Side-chain replacements in a nanobody modelled against a RidA family protein

The starting design is a 119-residue nanobody set against a RidA family protein from Enterococcaceae, which it meets with all three binding loops (CDRs) and a little of its framework. The structures are computed, and every binding outcome is a prediction with no measured affinity behind it.

Target sequence: MGVNNLPYERYRAAGNLIFVSGQLPIDPETGEICSENISEQTNQIMHNISEVLDELNLTMDDVVKTTCFLTDIKDFELFNQAYSKHFGKRFPARSAYQVAALLKGALVEIEWVLSTK

Starting binder sequence: QVKLEESGGGLVQAGRSLRLSCAASEHDSGIEVLGWFRQAPGKERESVAVIFYSSGSTSYADSVKGRFTISRDNAKKTLYLQMNSLKPEDTAVYYCAAIYSTPPRYKSWGQGTQVTVSS

In silico complex, binder last:
């Protein structure tokens, strides 16, 4: 599979902030969108970002901003229920809105900003 | 792909210090993070400390905060881990890693260096 030399980086640091490329609900075992269910897709994204957090010695409490792209804003309530379960002491700042489409037919994508302090 | 070589491991009494070094054989601009990972017997490999190339920011596993310090010397292409106040629980094989920010390569690993902390 040709994932070589893609025109983006998985994440970039600027000072204490780490900007992470948008996370799609890709099942790492198959390389495909995990399901057609918004709640399952949201949980998959949370799993995928948790692996990035673990390698950087960070937790969900270190997430300072999310930007949530939905293909259908009517999914917001179910998305929000799945989303909220993954945070502990504080929620990050958040933008959420509808977009025309996401890559690979995803229903949701989340962009992340982390802080090392 | 960068080649990494660790050194400085050994047997040490609890409470003492060790300094690990990791020499990089070549420069690779695709690397955003350098780090130390460890694997104790019967456990999965875990992140210990990382440092970001572009910002110099660091982060540490909770179990080593205040005791371990990651640093680098860009001129020598060398990554360090200063390990103070060592505990028997720190016993593990320590691996140097270069984490690529560009797909598809996530990590290049060194061969590992054994650290054994006796009580």
């Amino acid at each position: 599979m040709g994932v070589n030399n893609l025109p983006y980086e998985r994440y970039r640091a600027a000072g204490n902030l780490i900007f992470v490329s948008g996370q799609l609900p890709i099942d790492p075992e198959t390389g495909e969108i995990c399901s057609e269910n918004i709640s399952e897709q949201t949980n998959q994204i949370m799993h995928n970002i948790s692996e990035v957090l673990d390698e950087l010695n960070l937790t969900m409490d270190d997430v300072v901003k999310t930007t949530c792209f939905l293909t259908d804003i009517k999914d917001f309530e179910l998305f929000n229920q799945a989303y909220s379960k993954h945070f502990g002491k504080r929620f990050p700042a958040r933008s959420a809105y509808q977009v025309a489409a996401l890559l690979k037919g995803a229903l949701v994508e989340i962009e992340w900003v982390l802080s090392t302090k | 792909q960068v080649k990494l070589e660790e050194s400085g491991g050994g047997l040490v009494q609890a409470g003492r210090s060790l300094r690990l070094s990791c020499a990089a054989s070549e420069h690779d601009s695709g690397i955003e993070v350098l780090g130390w990972f460890r694997q104790a017997p019967g456990k999965e490999r875990e992140s210990v400390a990382v440092i970001f190339y572009s910002s110099g920011s660091t982060s540490y596993a909770d179990s080593v905060k205040g005791r371990f310090t990651i640093s680098r010397d860009n001129a020598k292409k060398t990554l360090y881990l200063q390990m103070n106040s060592l505990k028997p629980e720190d016993t593990a094989v320590y691996y140097c890693a270069a984490i690529y920010s560009t797909p598809p390569r996530y990590k290049s690993w060194g061969q590992g260096t054994q650290v054994t902390v006796s009580s």

Numbering runs sequentially along each chain, without an antibody scheme. The binder's CDR3 follows the target's N-terminal stretch, where binder Ser101 pairs backbones with target Arg10. In CDR2, Phe52 rests on the target's Tyr11, Ala13, Ile18 and Leu56, while nearby serines form hydrogen bonds to the target's backbone. Binder Lys107 makes a salt bridge to Glu55 on a target helix. Each round is compared with the template, the best design so far.

In round 1, the binder with S101I is predicted to underperform the template by a wide margin. Besides its backbone pairing, CDR3's Ser101 donates a hydrogen bond to target Glu9. Isoleucine is larger and has no hydroxyl to offer the carboxylate, which may be why no reliable pose emerges.

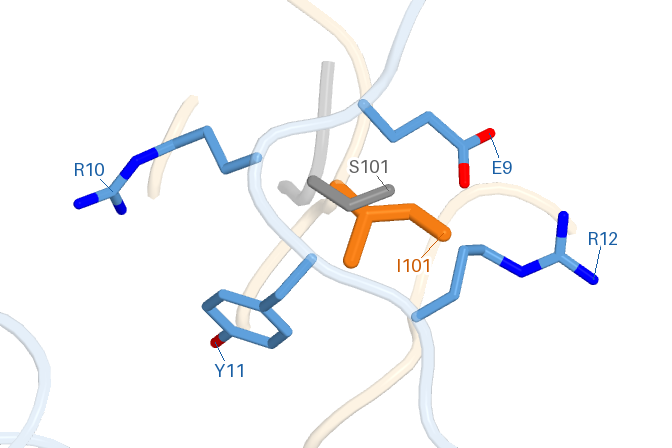
S101I near target Glu9, Arg10, Tyr11 and Arg12, with the old side chain gray, the new one orange and target residues blue. The close-ups each come from a single predicted structure, whose polar contacts are dashed; the text goes by what most predictions agree on, which may be fewer bonds.

The expected effect of S101T, in round 2, is that binding gets stronger. Threonine keeps the bonds to target Glu9 and Arg10 and adds packing against target Tyr11, although binder Glu32 loses its own contact with that ring. The extra methyl group seems to supply nonpolar contact without sacrificing the hydroxyl. This variant becomes the template.

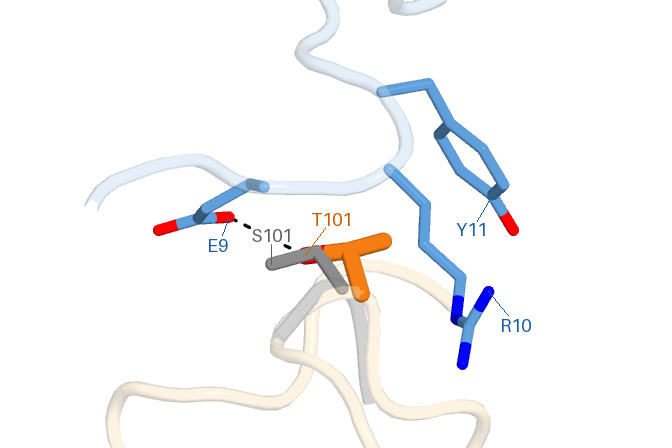
S101T with target Glu9, Arg10 and Tyr11.

If the binder is edited by F52G and Y106S, as in round 3, it is expected to bind much less strongly. Phe52 covers target Ala13, Ile18, Leu56 and Thr116, whereas Tyr106 in CDR3 only grazes target Glu55. The variant has no dependable pose. Stripping the ring from a hydrophobic patch is the more plausible cause, but the pair does not separate the two effects.

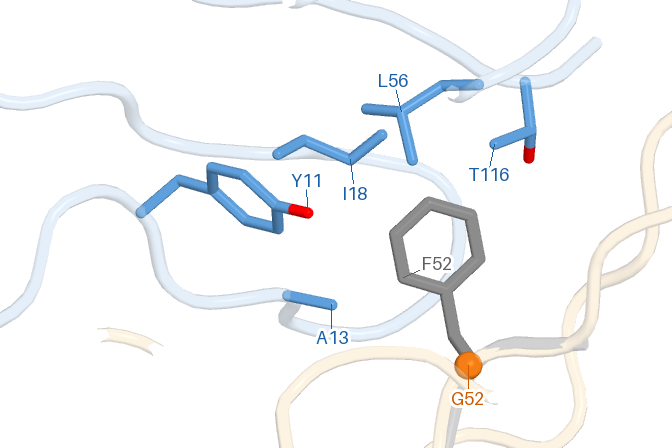
F52G laid onto the earlier design's pose, with target Tyr11, Ala13, Ile18, Leu56 and Thr116.

In round 4, there is reason to expect that P104V makes binding weaker. Pro104 in CDR3 lies against target Val3 and Asn4, and valine keeps only the first contact. Binder Thr102 gains a backbone hydrogen bond to target Arg10, but binder Arg105 also settles against that like-charged residue. Removing proline's constraint may let the loop rearrange unfavorably.

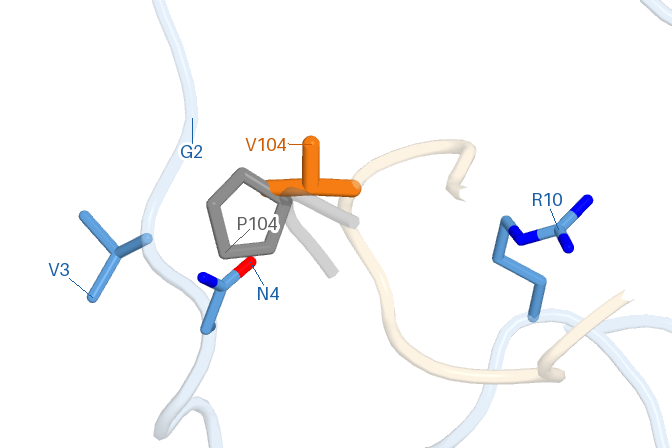
P104V with target Gly2, Val3, Asn4 and Arg10.

The predicted verdict on S57V in round 5 is essentially unchanged binding. Ser57 in CDR2 hydrogen-bonds to target Asn16 and the backbone of target Gly15. Valine trades these bonds for packing on target Thr116, while binder Phe52 and Ser55 each lose a contact. Gains and losses appear to cancel, and the template keeps serine.

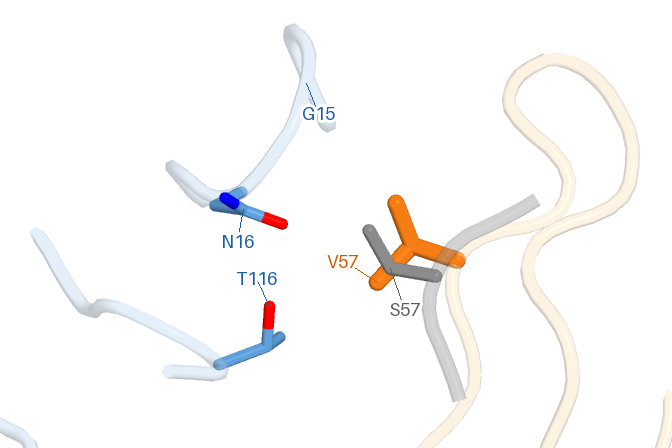
S57V with target Gly15, Asn16 and Thr116.

Round 6's Y106F variant gains predicted affinity. Tyr106 merely brushes target Glu55, and phenylalanine, lacking the hydroxyl, has no lasting target contact. Elsewhere, binder Glu32 recovers its packing on target Tyr11 and its hydrogen bond to the Ala13 backbone, though it also nears the like charge of Glu9. Any benefit seems indirect, and the contacts leave its cause unclear. Phe106 joins the template.

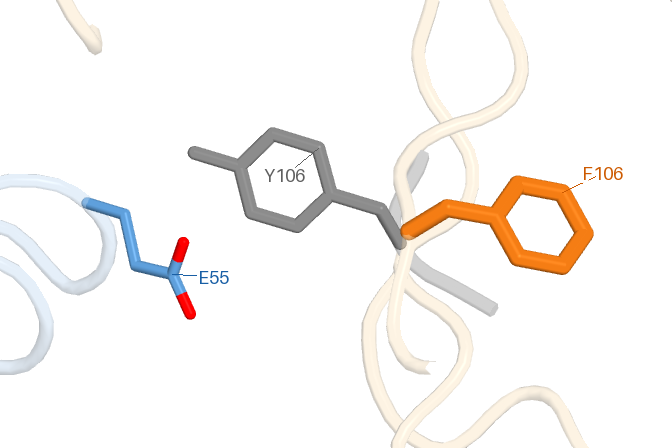
Y106F with target Glu55.

In round 7, the binder with S55Y and T101M is predicted to fall far short of the template. Ser55 in CDR2 fits against target Ala13 and Gly15, bonding to the latter's backbone, and Thr101 bonds to target Glu9. Both replacements put bulk where a small polar side chain sits, and the complex cannot be modelled with confidence. Either could be responsible.

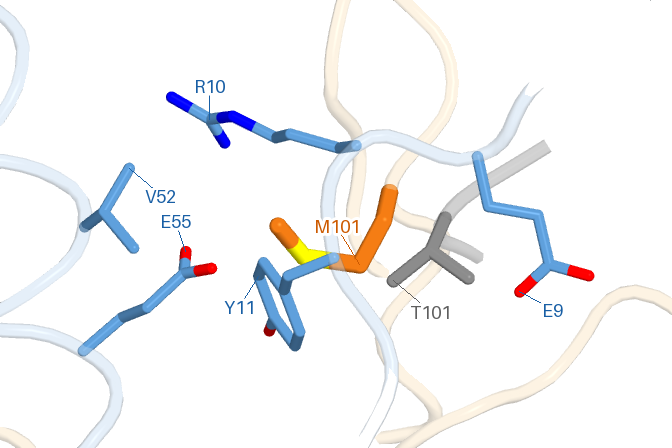
T101M laid onto the earlier design's pose, with target Glu9, Arg10, Tyr11, Val52 and Glu55.

The predicted effect of T102N and P104W, in round 8, is that binding gets stronger. Thr102 rests on target Glu9, whereas asparagine bonds to the target's Leu6 backbone and, through its own backbone, to Glu9. Pro104 has no persistent contact in this template, but tryptophan spreads across target Tyr8, Glu9, Arg10 and Ser21. Binder Arg105 also gains a salt bridge to target Glu51. The broad ring and new polar links could both contribute, and both replacements enter the template.

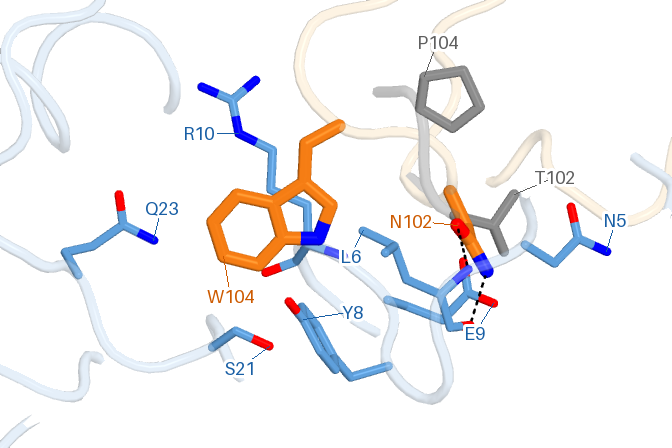
P104W and T102N, with the old binder laid onto the new pose, near target Leu6, Tyr8, Glu9, Arg10 and Ser21.

If the binder is edited by Y100R, as in round 9, it should bind less strongly, according to the prediction. Neither side chain at this CDR3 position holds a steady target contact. However, binder Glu32 loses its bond to target Ala13, and binder Trp104 leaves target Glu9. Tyrosine may help shape the loop, though the contacts give no direct explanation.

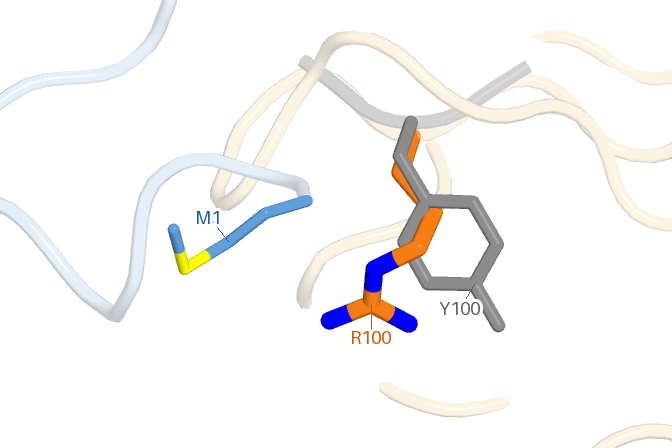
Y100R with target Met1.

In round 10, there is reason to expect that R105T weakens binding. Arg105 in CDR3 sits near the target's like-charged Arg10 but forms a salt bridge with target Glu51. Short, neutral threonine gives up both and only skims the surface, while binder Trp104 loses target Tyr8 and Glu9. The bridge and the ring's placement seem to be worth more than relief from repulsion.

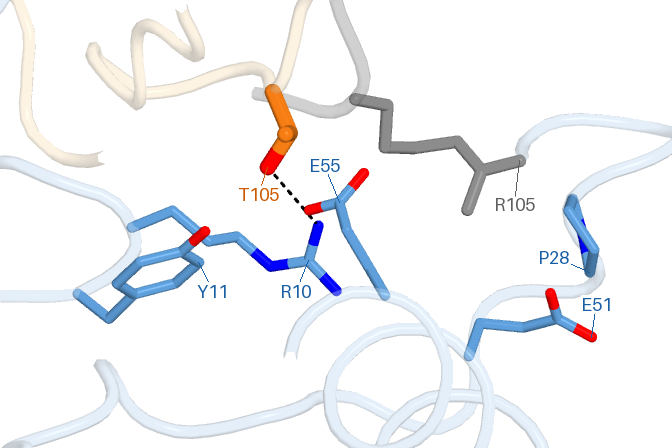
R105T with target Arg10, Tyr11, Glu51 and Glu55.

The predicted verdict on S59G with T101S, in round 11, is sharply reduced binding. Ser59 in CDR2 hydrogen-bonds to the backbone of target Leu56 and Asn57, which glycine scarcely reaches. Serine at 101 preserves threonine's hydrogen bonds but loses packing on target Arg10, and the salt bridge from binder Arg105 disappears. The cost cannot be assigned to one replacement.

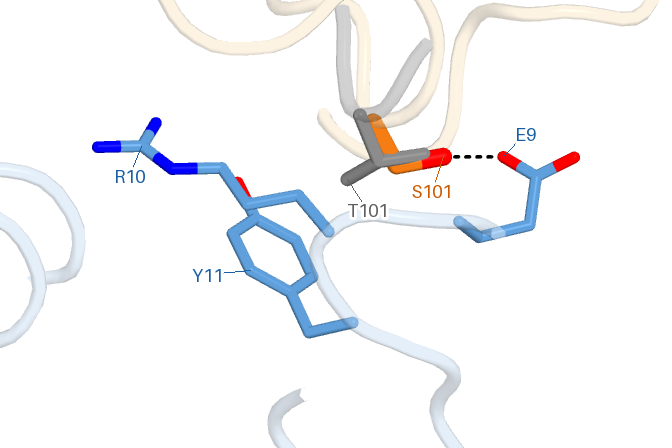
T101S with target Glu9, Arg10 and Tyr11.

Round 12's variant, carrying D28E and S59G, loses a great deal of predicted affinity. Position 28 in CDR1 makes no stable target contact with either acid. Gly59 keeps a backbone bond to target Asn57 but lacks serine's side-chain bonds. Since S59G is shared with the previous round, the missing hydroxyl is the likelier cause, although it is not tested alone.

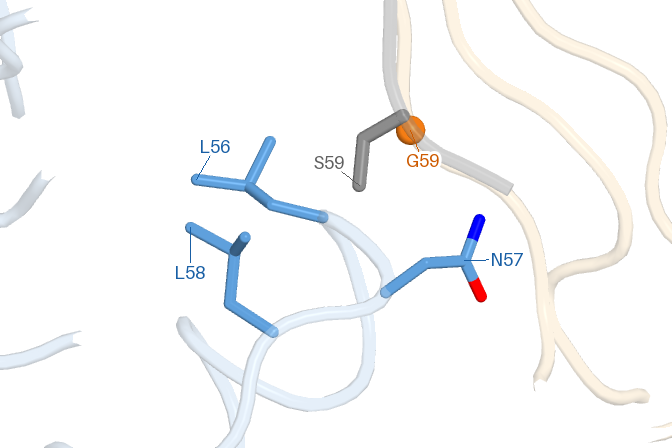
S59G with target Leu56, Asn57 and Leu58.

In round 13, the binder with V50W is predicted to underperform the template badly. Val50 in CDR2 makes a compact hydrophobic contact with target Leu56, and with tryptophan there no credible pose is found. The space probably suits a small nonpolar group and cannot hold a double ring.

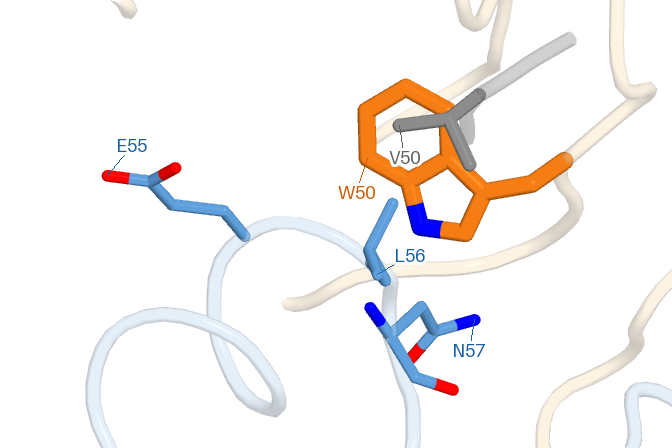
V50W with target Glu55, Leu56 and Asn57.

The expected effect of S57D and S59L, in round 14, is that binding gets much weaker. Aspartate loses Ser57's bonds to target Gly15 and Asn16. Leucine packs against target Leu56, Leu58 and Thr116 and keeps the backbone bond to Asn57, but forfeits Ser59's side-chain bonds. Neither aspartate nor leucine has a side chain suited to donating a hydrogen bond to a backbone carbonyl, and the added packing apparently fails to compensate.

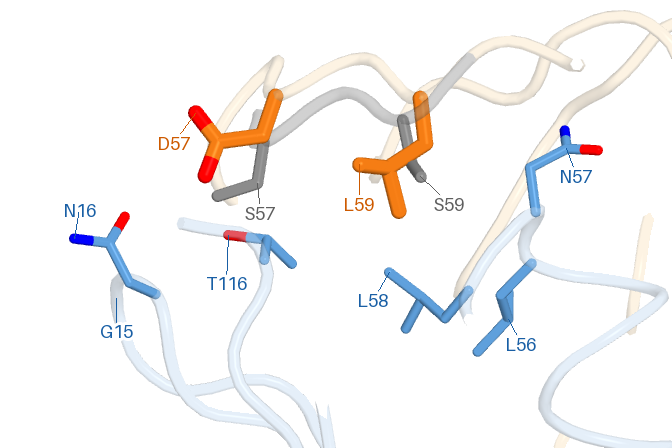
S59L and S57D with target Gly15, Asn16, Leu56, Asn57, Leu58 and Thr116.

If the binder is edited by F52N, as in round 15, it is expected to bind far less strongly. Phe52 here spans target Tyr11, Ala13, Ile18, Leu56 and Thr116, and the asparagine variant yields no trustworthy pose. A small polar amide is presumably poor cover for this largely hydrophobic patch. This single replacement supports the reading of round 3.

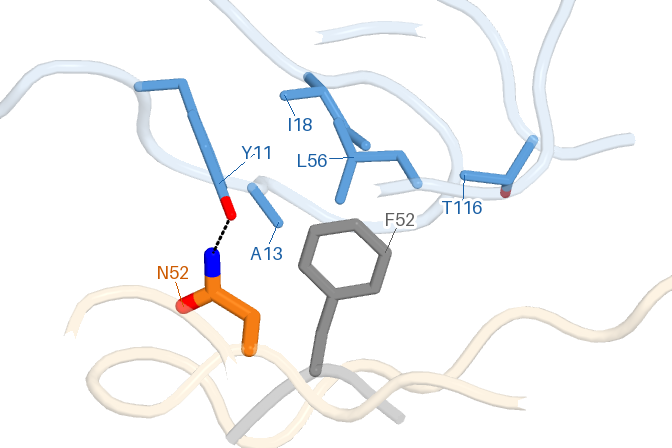
F52N with target Tyr11, Ala13, Ile18, Leu56 and Thr116.

In round 16, there is reason to expect that E32F makes binding far weaker. Glu32 in CDR1 leans on target Tyr11 and bonds to the Ala13 backbone. Phenylalanine loses that bond and reaches target Ile18 and Leu56, which binder Phe52 already covers. The pose shifts, and binder Val33, Phe52 and Ser55 each lose a contact, suggesting that a second ring disturbs the existing fit.

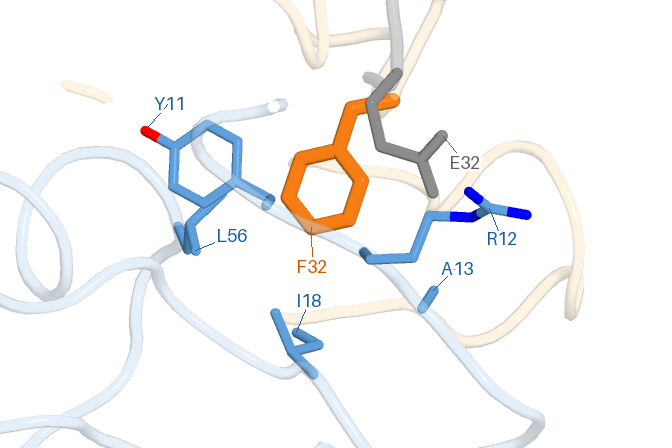
E32F with target Tyr11, Arg12, Ala13, Ile18 and Leu56.

The predicted verdict on W104T in round 17 is reduced binding. Tryptophan covers target Tyr8, Glu9, Arg10 and Ser21, while threonine hardly meets Arg10. Binder Asn102 loses its backbone bond to Glu9, and binder Arg105 its salt bridge. The large ring therefore seems to provide contact and to position its neighbors.

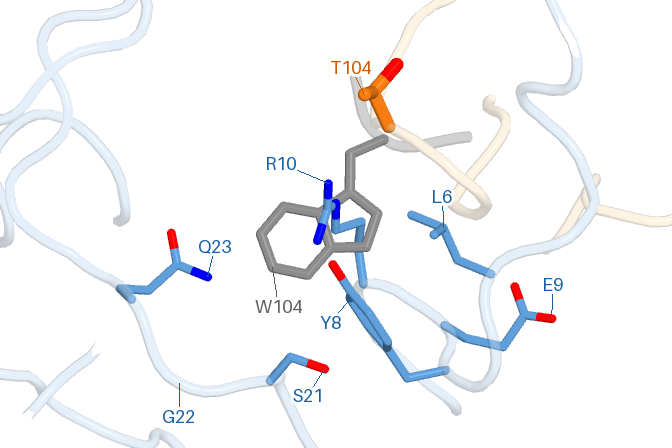
W104T with target Tyr8, Glu9, Arg10 and Ser21.

Round 18's T101I variant suffers a large loss of predicted affinity. Thr101 bonds to target Glu9 and Arg10 and packs along both and Tyr11. Isoleucine is similarly branched but has an ethyl group in place of the hydroxyl, and, as in round 1, no convincing pose results. Branching alone appears insufficient here.

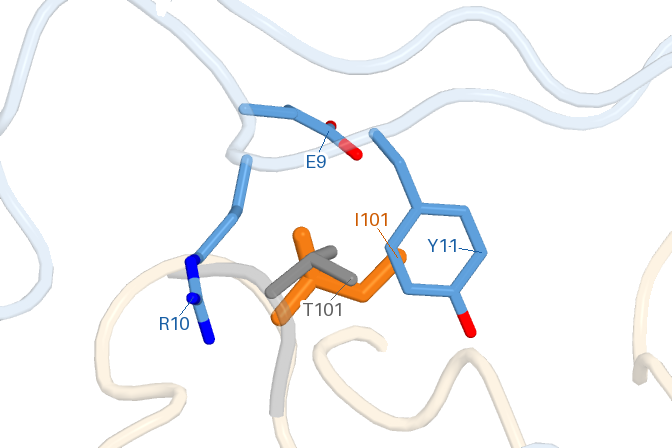
T101I with target Glu9, Arg10 and Tyr11.

In round 19, the binder with I99V is predicted to trail far behind the template. Ile99 in CDR3 packs against target Glu55, whereas valine, one carbon smaller, makes only glancing contact with Glu55 and Tyr11. Reach seems to matter, though so small a change in contacts does not fully explain the size of the loss.

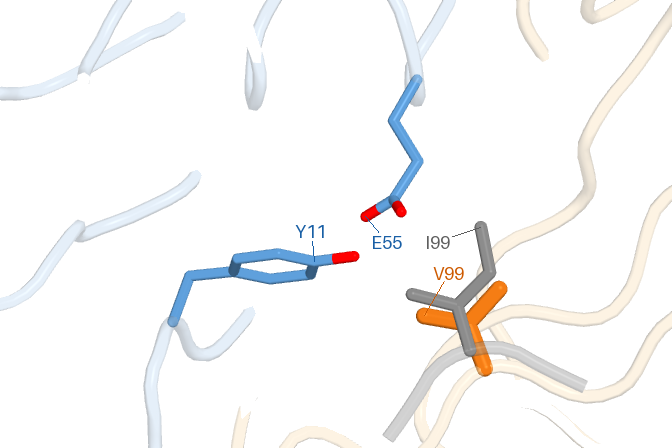
I99V with target Tyr11 and Glu55.

The best design overall is the template from round 8, carrying S101T, T102N, P104W and Y106F. Its interface is modelled with confidence, and its predicted binding is far better than that of the starting design.

Final binder sequence: QVKLEESGGGLVQAGRSLRLSCAASEHDSGIEVLGWFRQAPGKERESVAVIFYSSGSTSYADSVKGRFTISRDNAKKTLYLQMNSLKPEDTAVYYCAAIYTNPWRFKSWGQGTQVTVSS

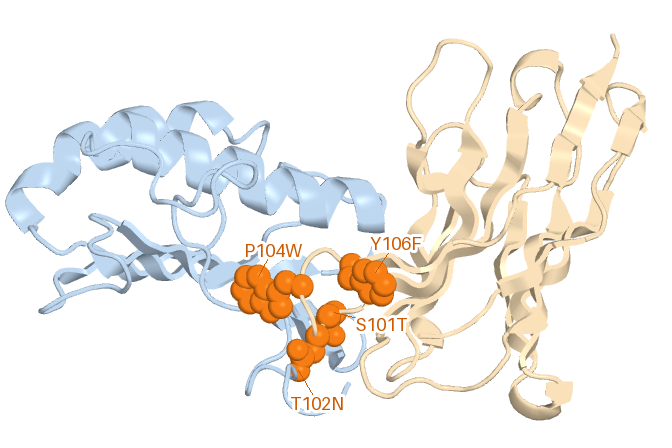
The whole final complex, with the target pale blue, the binder pale orange and side chains that differ from the start as orange spheres.

Along the target's Tyr8 to Tyr11 stretch, the predictions favor a small hydroxyl-bearing side chain at binder position 101, preferably threonine, and a broad ring at 104, with tryptophan working alongside Asn102. On the hydrophobic patch around target Ile18 and Leu56, they favor aromatic Phe52 beside compact Val50, with polar Glu32 at the edge. Ser59 appears to suit the backbone of target Leu56 and Asn57, while position 57 accepts serine or valine. Against the target's acidic helix, they favor the reach of Ile99 and a positive Arg105 for Glu51; binder Lys107 pairs with Glu55 but is untested. Tyr100 and Phe106 are preferred despite having no steady target contact. The changes the predictions argue against are removing the hydroxyl at 101 and probably at 59, shrinking 52, 99, 104 or 105, and forcing large rings into 32 or 50.